# Nanobody variants against an SCP2 domain-containing protein

The target is an SCP2 domain-containing protein from Myxococcota.

Target sequence: MPDAQTSFTQNIPKSIESDLDKARAVDAVFLFRVNGDGGGVWTVNMKDDPGVSEGDSGNAECTIELSTDDWKAMSEKPASAMQLFLQGKIKVTGNALLATKLQSVIG

Starting nanobody, numbered sequentially rather than by an antibody scheme: QLQLVESGGGLVQAGGSLRLSCTASGFASTMGWFRQGPGKEREFVASIRSVRGSTNYADSVKGRFTISRDNAKNTLYLQMNSLKSEDTAVYYCAARNRPRLYVSKVEDRYAYWGKGTRVTVSS

Co-folded model of the target and the binder:
Amino acid sequence: MPDAQTSFTQNIPKSIESDLDKARAVDAVFLFRVNGDGGGVWTVNMKDDPGVSEGDSGNAECTIELSTDDWKAMSEKPASAMQLFLQGKIKVTGNALLATKLQSVIG
Amino acid sequence: QLQLVESGGGLVQAGGSLRLSCTASGFASTMGWFRQGPGKEREFVASIRSVRGSTNYADSVKGRFTISRDNAKNTLYLQMNSLKSEDTAVYYCAARNRPRLYVSKVEDRYAYWGKGTRVTVSS
């Protein structure tokens, strides 16, 4: 099962590489703050410059904050992202409408 | 390799405007601007994809700066409005052709860099 480190350093970059046009169609830059053991902070550009960078590069339009456990749950079932958001397990700041695209980022 | 030459820097009063230019010796799939203020690390300012024109901006400049490109001239522009003293920096043009899908710093995505042009914003 993909933990946050594997997801952001390997799986998401590979998914972007496999179809750059699909990544660009998301048309958003996200900041992920994954709290807890095995977490971290990553910027995921799905817009002009697809890819993942460590930390906050200062250009995210939407910030997604959740625990490492909730990351694992969402990565196993990407369609559950909206349910996790409604349950208050995912905190969204910035342009919250972009959070509806979270399933496209994860897979 | 791809060469980038910036111009348009100078001294400007706070609230003023300035337009930077960067001429590239060839095609680049993404171009952008970075800046380094006194005693600070280099930071992302704005980027533009050469095809279709998708743009992105750092929060600190959004709404005040506009990035654009003239594909016929291979020239990148940065229109800077409502300038603040915090905008004082050396501004660098940067470009890349191949995506780097995972980096430890956003600037590491860019393979080609200009020498920079200095912008000083006086109060």
């Amino acid at each position: 099962m993909p933990d946050a480190q594997t997801s952001f350093t390997q799986n998401i970059p590979k998914s972007i590489e496999s179809d750059l046009d699909k990544a660009r169609a998301v048309d958003a830059v996200f900041l992920f703050r994954v709290n807890g053991d095995g977490g971290g902070v990553w910027t995921v550009n799905m817009k002009d410059d697809p890819g993942v960078s460590e930390g906050d590069s200062g250009n995210a339009e939407c910030t997604i904050e959740l625990s490492t456990d909730d990351w694992k749950a969402m990565s196993e079932k990407p369609a559950s992202a909206m349910q996790l958001f409604l349950q208050g397990k995912i905190k969204v700041t910035g342009n919250a409408l972009l959070a509806t695209k979270l399933q496209s980022v994860i897979g | 390799q791809l060469q980038l030459v910036e111009s348009g820097g100078g001294l400007v009063q706070a609230g003023g405007s300035l337009r930077l230019s960067c001429t590239a010796s060839g095609f680049a799939s993404t171009m952008g601007w970075f800046r380094q203020g006194p005693g600070k690390e280099r930071e992302f300012v704005a980027s533009i994809r050469s095809v279709r024109g998708s743009t992105n901006y750092a929060d600190s400049v959004k709404g005040r700066f506009t990035i654009s490109r003239d594909n016929a001239k291979n020239t990148l522009y940065l229109q800077m409005n409502s300038l603040k003293s915090e905008d004082t920096a050396v501004y660098y043009c940067a470009a890349r052709n191949r995506p780097r899908l995972y980096v430890s710093k956003v600037e590491d995505r860019y393979a080609y860099w200009g020498k920079g042009t200095r912008v000083t914003v006086s109060s």

All structures and outcomes here are computed predictions, and none has been tested experimentally.

## Around the target's Asp48 and Asp49

What does Ser47→Tyr + Arg49→Trp do to the starting binder, the first reference?

Predicted affinity decreases sharply. In the reference, Ser47 hydrogen-bonds to target Asp48, while binder Arg49 rests against target Asp48 and the like-charged Arg24. Bulky rings may crowd this spot, but the variant cannot be placed reliably on the target, and neither mutation is kept.

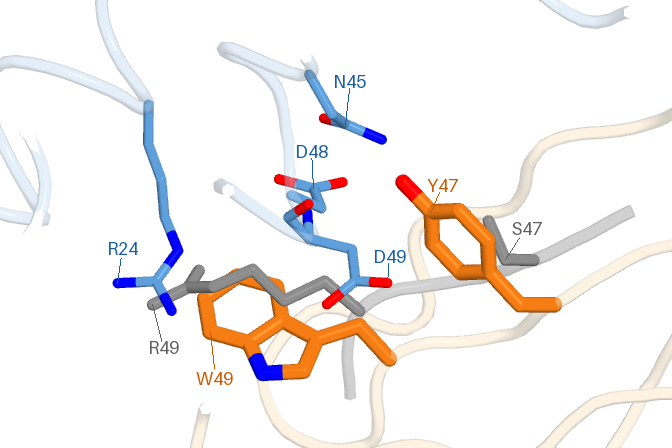
Ser47→Tyr + Arg49→Trp near target Arg24 and Asp48, with old side chains gray, new ones orange and target residues blue. Throughout, dashed lines are the polar contacts of just the one model drawn; some don't hold up in repeat predictions, and the text doesn't count them.

How does the binder fare with Arg109→Ala + Ala111→Asp?

It is predicted to bind worse, with an uncertain pose, so the reference stands. Binder Arg109 forms a salt bridge with target Asp49 and hydrogen-bonds to the backbone from Pro50 to Val52, which alanine's side chain cannot do. Binder Ala111 has no stable contact, though an acid there could also contribute to the loss.

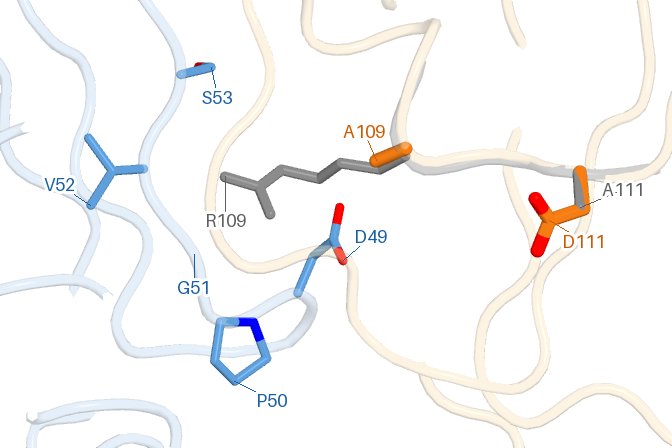
Arg109→Ala + Ala111→Asp beside target residues Asp49 to Ser53.

What follows from Asn56→Arg + Arg96→Leu?

This variant is a much poorer predicted binder and is dropped. In the reference, Asn56 touches target Asn59, and binder Arg96 pairs with target Asp49. Losing that salt bridge is a plausible cost, but the mutations come together and no dependable structure emerges.

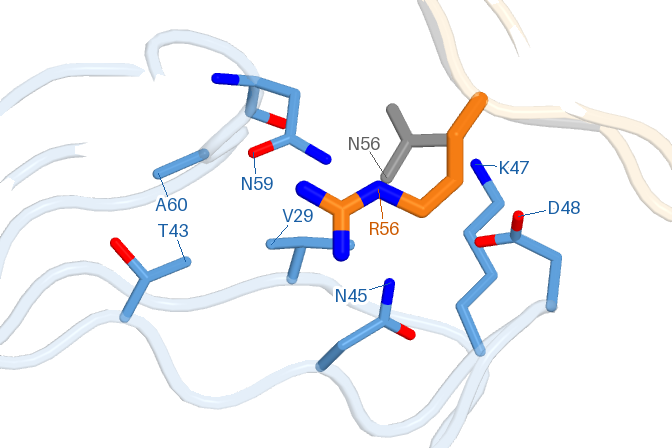
Asn56→Arg, overlaid on the reference pose, near target Val29, Asp48 and Asn59.

## The target's Glu54 and Leu20

What happens with Ser104→Arg?

Predicted affinity increases greatly, and this variant becomes the reference. Serine only grazes target Glu54, whereas the longer arginine lies against it, probably helped by their opposite charges. Binder Arg96 also gains a hydrogen bond to the target's Pro50 backbone, and binder Tyr110 meets target Asp49, although binder Ser54 and Arg109 give up some contact.

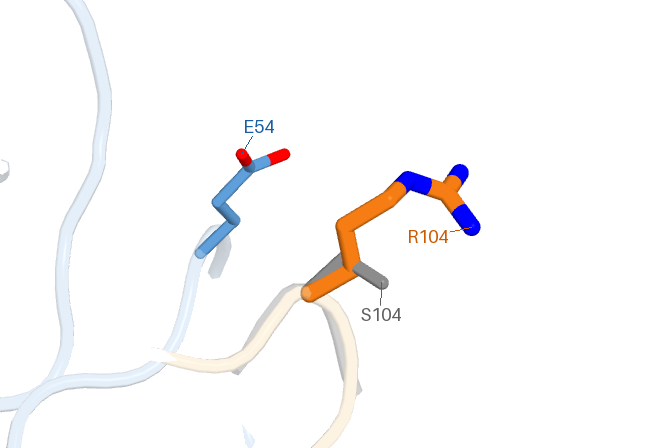
Ser104→Arg next to target Glu54.

How does Pro99→Ile compare with this reference?

It is predicted to bind far worse, so proline stays. Binder Pro99 has no persistent target contact in this reference and the variant has no reliable pose, so contacts do not explain the result. Proline's rigid ring may help shape the binding loop.

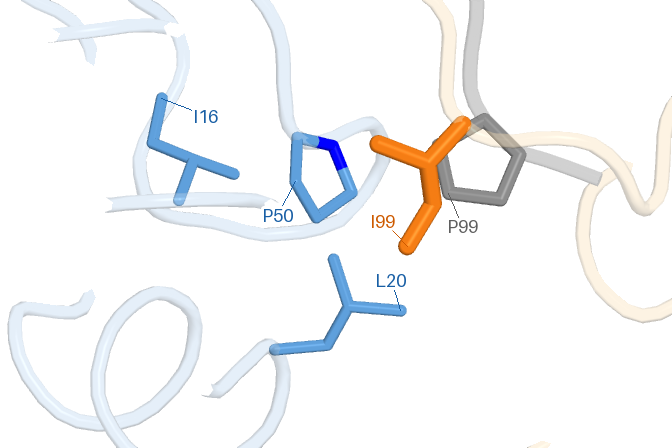
Pro99→Ile, overlaid on the reference pose, with target Ile16, Leu20 and Pro50.

What is the effect of Arg104→Asn?

The result is a much poorer predicted binder, and Arg104 is retained. Asparagine hardly reaches target Glu54, and binder Tyr102 loses its hydrogen bond and packing with that glutamate too. Polarity alone seems insufficient without arginine's length or charge.

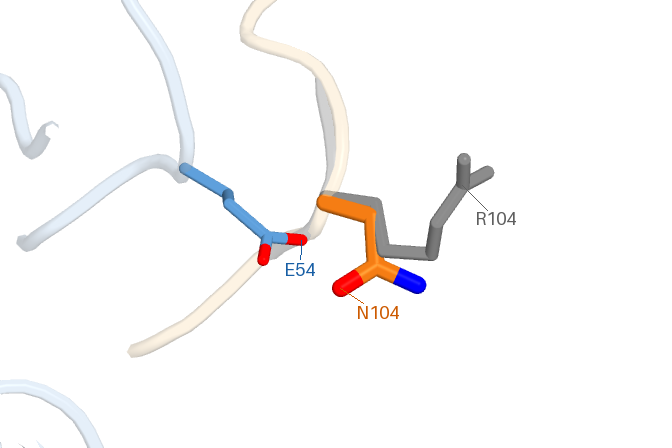
Arg104→Asn next to target Glu54.

## The target's helical face, from Pro13 to Arg24

What comes of Arg49→Tyr + Arg52→Gly?

The variant is predicted to bind better, and both mutations enter the reference. Binder Tyr49 still lies against target Arg24 and Asp48, but no longer puts a positive charge beside Arg24. Binder position 52 has no stable contact either way, while binder Ser54 regains its touch on target Asp48. Relief of repulsion is a likely reason, though neither mutation is tested alone.

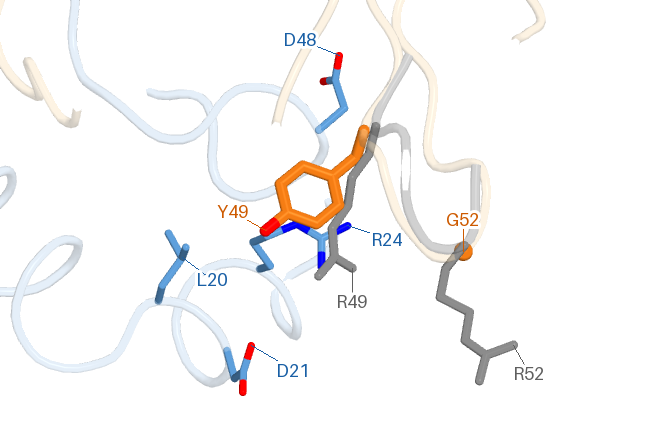
Arg49→Tyr + Arg52→Gly with target Leu20, Asp21, Arg24 and Asp48.

How does the binder respond to Leu101→Phe?

Its predicted affinity decreases, leaving the reference as it is. The ring keeps leucine's contacts with target Pro13, Ile16 and Glu17 and adds Leu20. However, binder Thr30, Arg96 and Tyr110 lose contacts along the target's Asp48 to Pro50 loop, which may outweigh the new hydrogen bonds from binder Tyr49 and Arg109.

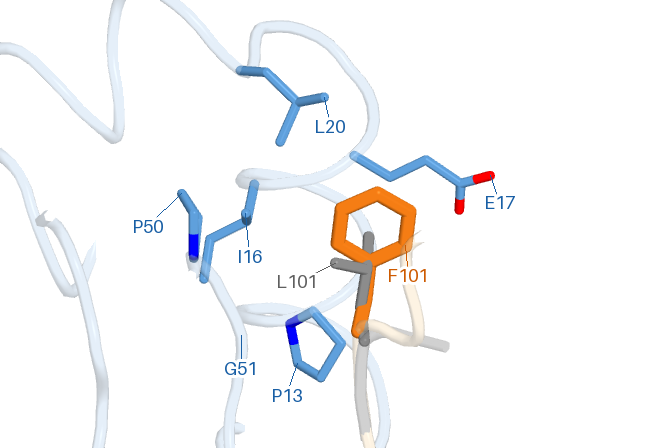
Leu101→Phe among target Pro13, Ile16, Glu17 and Leu20.

Where does Tyr49→Asp leave the design?

Predicted affinity is essentially unchanged, and Tyr49 stays. Aspartate keeps the contact with target Asp48 but loses the one with Arg24. The ring therefore appears dispensable, which fits the idea that avoiding positive charge matters more here.

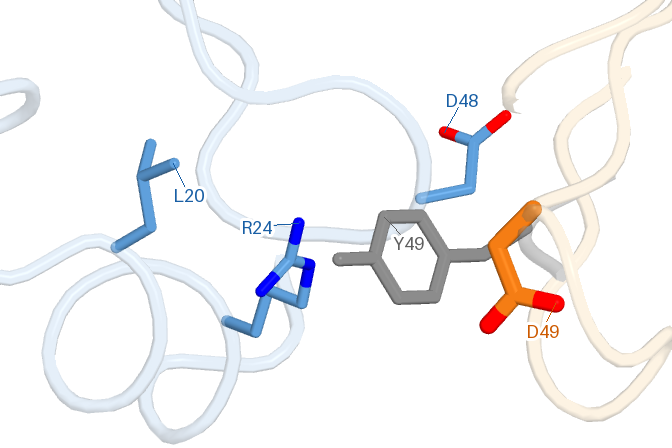
Tyr49→Asp near target Leu20, Arg24 and Asp48.

What does Ile48→Lys + Leu101→Tyr produce?

It gives a better predicted binder, which becomes the reference. Binder residue 48 only brushes target Asp48, before and after. Binder Tyr101 keeps leucine's packing and backbone bond to target Val52 and also reaches target Leu20, while binder Tyr102 loses its hydrogen bond to target Trp42. Phenylalanine reaches Leu20 too, so that contact alone is an unlikely explanation; the tyrosine hydroxyl, the lysine or both may be responsible.

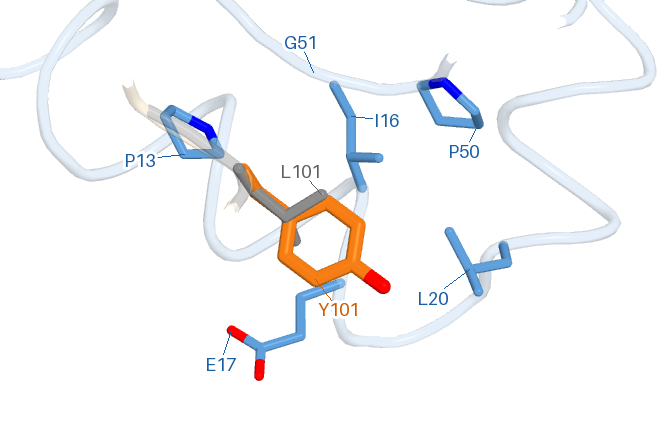
Leu101→Tyr among target Pro13, Ile16, Glu17 and Leu20.

And what of Tyr101→Phe + Ala111→Glu?

This pair is predicted to bind worse and is set aside. Binder Phe101 touches the same target residues as tyrosine, and binder Glu111 finds no steady partner. Binder Thr30, Arg96 and Tyr110 lose hydrogen bonds to the target's Asp48 to Pro50 loop, while binder Tyr102 and Arg109 gain bonds. The resemblance to the earlier phenylalanine variant suggests that the hydroxyl matters, but the added negative charge could also hurt.

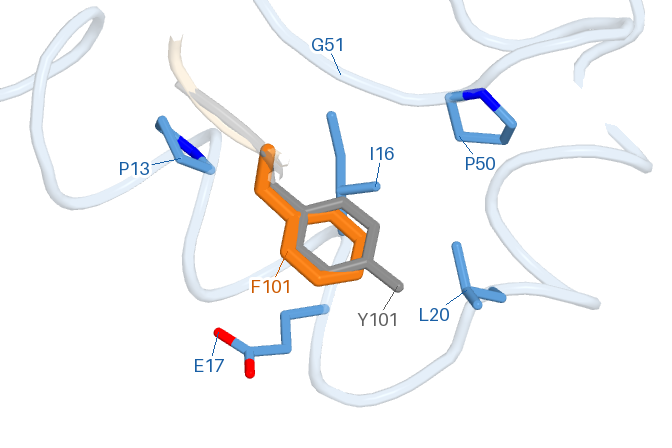
Tyr101→Phe among target Pro13, Ile16, Glu17 and Leu20.

## The target's loops and the strand between them

What does Asn56→Leu do?

Predicted affinity decreases steeply, so asparagine remains. Its amide hydrogen-bonds to both the backbone and side chain of target Asn59. Leucine touches target Val29, Asp48 and Asn59 but cannot supply those bonds, and binder Thr55, Arg96 and Tyr110 lose hydrogen bonds as well. Wider packing seems a poor substitute for a polar match.

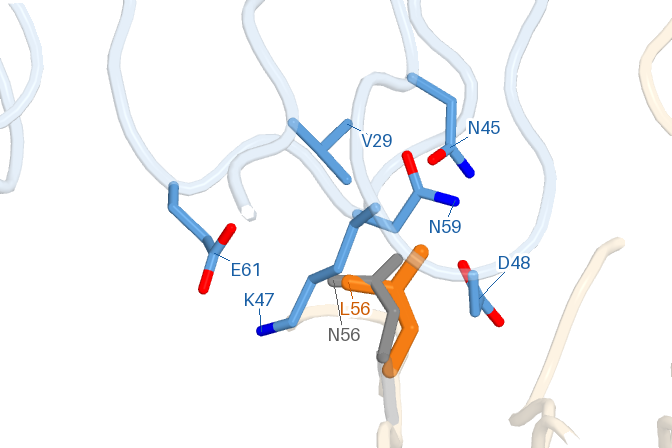
Asn56→Leu near target Val29, Asp48 and Asn59.

How does Thr55→Asp + Tyr102→Leu turn out?

It is a far poorer predicted binder, lacks a trustworthy pose and is discarded. Binder Tyr102 nestles among target Phe8, Thr9, Pro13, Trp42 and Val52 and hydrogen-bonds to Glu54, a double role that leucine is unlikely to fill. Binder Thr55 has a backbone hydrogen bond with target Lys47, and an acid so near the target's acidic loop might add to the cost.

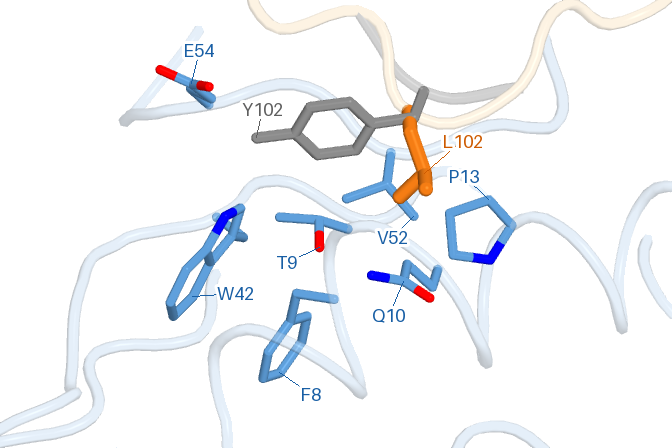
Tyr102→Leu, overlaid on the reference pose, with target Phe8, Pro13, Trp42, Val52 and Glu54.

What is the outcome of Ser54→Gly?

The variant is predicted to bind worse, and serine is kept. In this reference, Ser54 leans on target Lys47 and hydrogen-bonds to the target's Asp48 backbone. Glycine merely skims target Arg24 and Asp48, so the missing hydroxyl or a looser loop may account for the difference.

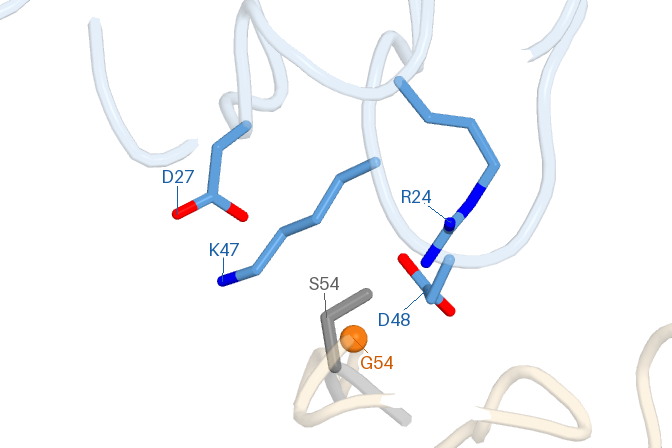
Ser54→Gly near target Arg24, Asp27, Lys47 and Asp48.

What does Arg104→Ser do in the present reference?

It causes a large decrease in predicted affinity and is not adopted. Binder Arg104 now forms a salt bridge with target Glu54, and with serine the complex has no dependable pose. The mutations accepted in the meantime apparently cannot make up for this arginine.

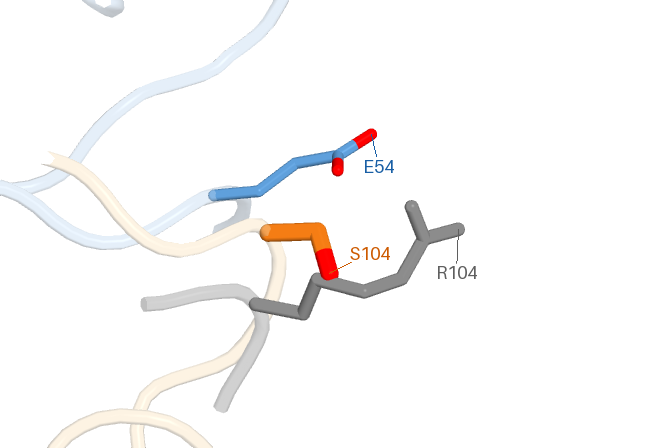
Arg104→Ser next to target Glu54.

How does Tyr101→Lys + Arg104→His fare?

This variant is predicted to bind much worse, and its placement is uncertain, so the reference holds. Lysine removes the binder's ring from the target helix, while histidine, shorter than arginine and mostly neutral, is unlikely to maintain the salt bridge to target Glu54. Either mutation could be costly.

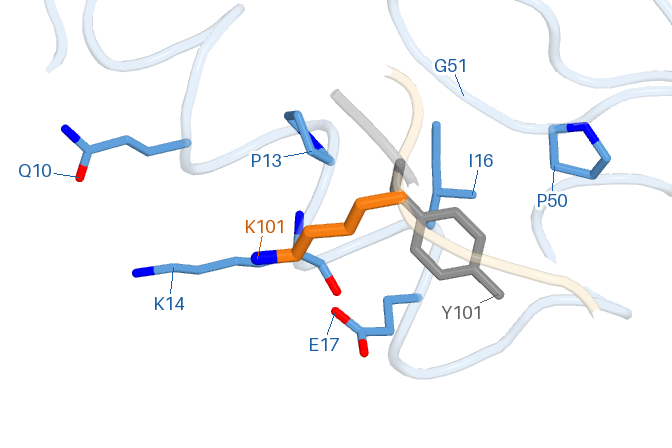
Tyr101→Lys, overlaid on the reference pose, with target Pro13, Lys14, Ile16 and Glu17.

What results from Thr30→Tyr + Arg104→Ala?

Predicted affinity decreases greatly, and neither mutation is kept. Binder residue 30 trades a hydrogen bond to the target's Asp48 backbone for one to target Arg24, while binder Ala104 scarcely reaches target Glu54. Binder Thr55 and Asn56 also lose their hydrogen bonds. Judging by the single mutations at 104, losing arginine could suffice, so the effect of Tyr30 is unresolved.

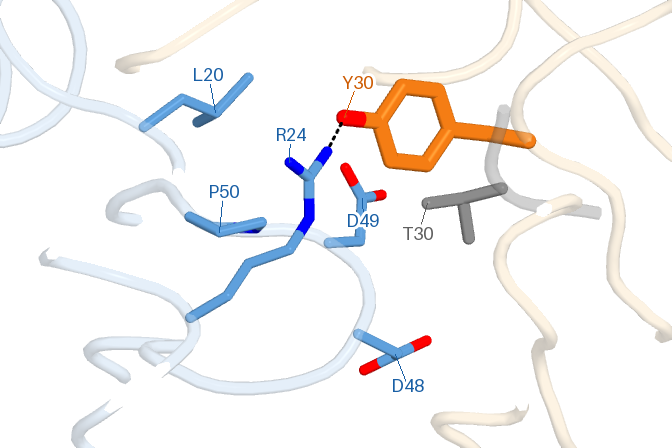
Thr30→Tyr near target Arg24, Asp48 and Asp49.

What happens with Thr30→Leu + Arg109→Gly?

The variant is a much poorer predicted binder with no reliable pose, and the reference is unchanged. Leucine lacks the hydroxyl of binder Thr30, a residue that hydrogen-bonds to the target's Asp48 backbone, and glycine removes a salt bridge to target Asp49. Both probably loosen the hold on this loop, in unknown shares.

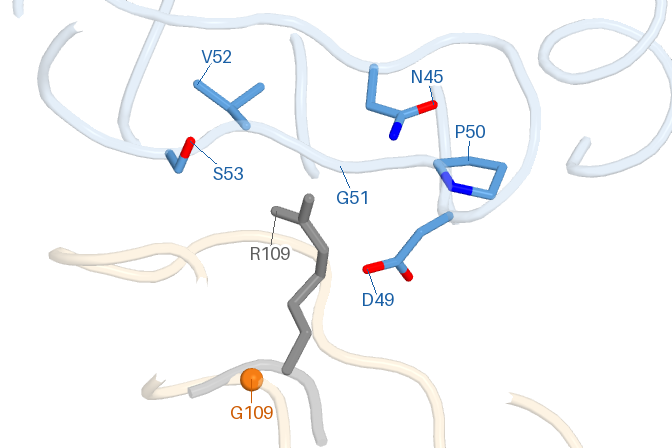
Arg109→Gly beside target Asn45 and residues Asp49 to Ser53.

## The interface as a whole

The best design carries Ile48→Lys + Arg49→Tyr + Arg52→Gly + Leu101→Tyr + Ser104→Arg. It is predicted to bind far better than the start, and its interface is modelled with confidence.

Its sequence: QLQLVESGGGLVQAGGSLRLSCTASGFASTMGWFRQGPGKEREFVASKYSVGGSTNYADSVKGRFTISRDNAKNTLYLQMNSLKSEDTAVYYCAARNRPRYYVRKVEDRYAYWGKGTRVTVSS

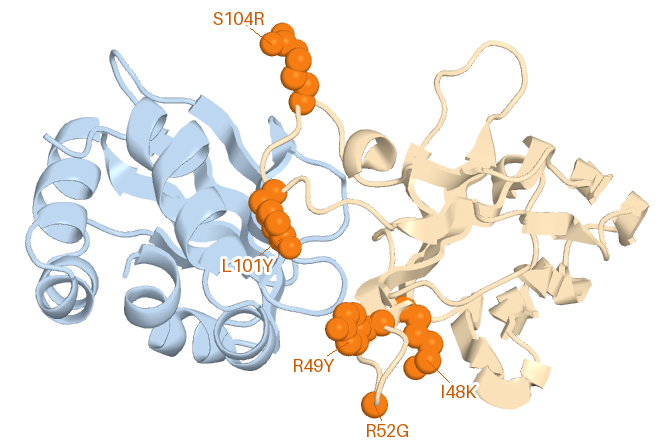
The final complex, with the target pale blue, the binder pale orange and side chains that differ from the start as orange spheres.

The predictions favor a binder that meets the target's acids with long, positive side chains. The clearest case is binder Arg104 against target Glu54, where serine and asparagine fare far worse. Binder Arg96 and Arg109 pair with target Asp49, though they are only ever replaced alongside another mutation.

Along the target's loops, the predictions favor small hydrogen-bonding side chains: binder Asn56 for target Asn59, and binder Ser54, perhaps with Thr30 and Ser47, for target Asp48. Against the target's helical face and neighboring strand, the best design uses tyrosines at binder positions 101 and 102, while the backbone of binder residues 101 and 103 pairs with that strand. Binder Pro99 seems to support this loop.

Binder position 49 accepts tyrosine or aspartate, and a positive charge there, beside target Arg24, appears best avoided. The predictions also argue against phenylalanine at binder position 101, against shortening the salt-bridging arginines, and against trading a well-placed hydrogen bond for extra hydrophobic contact.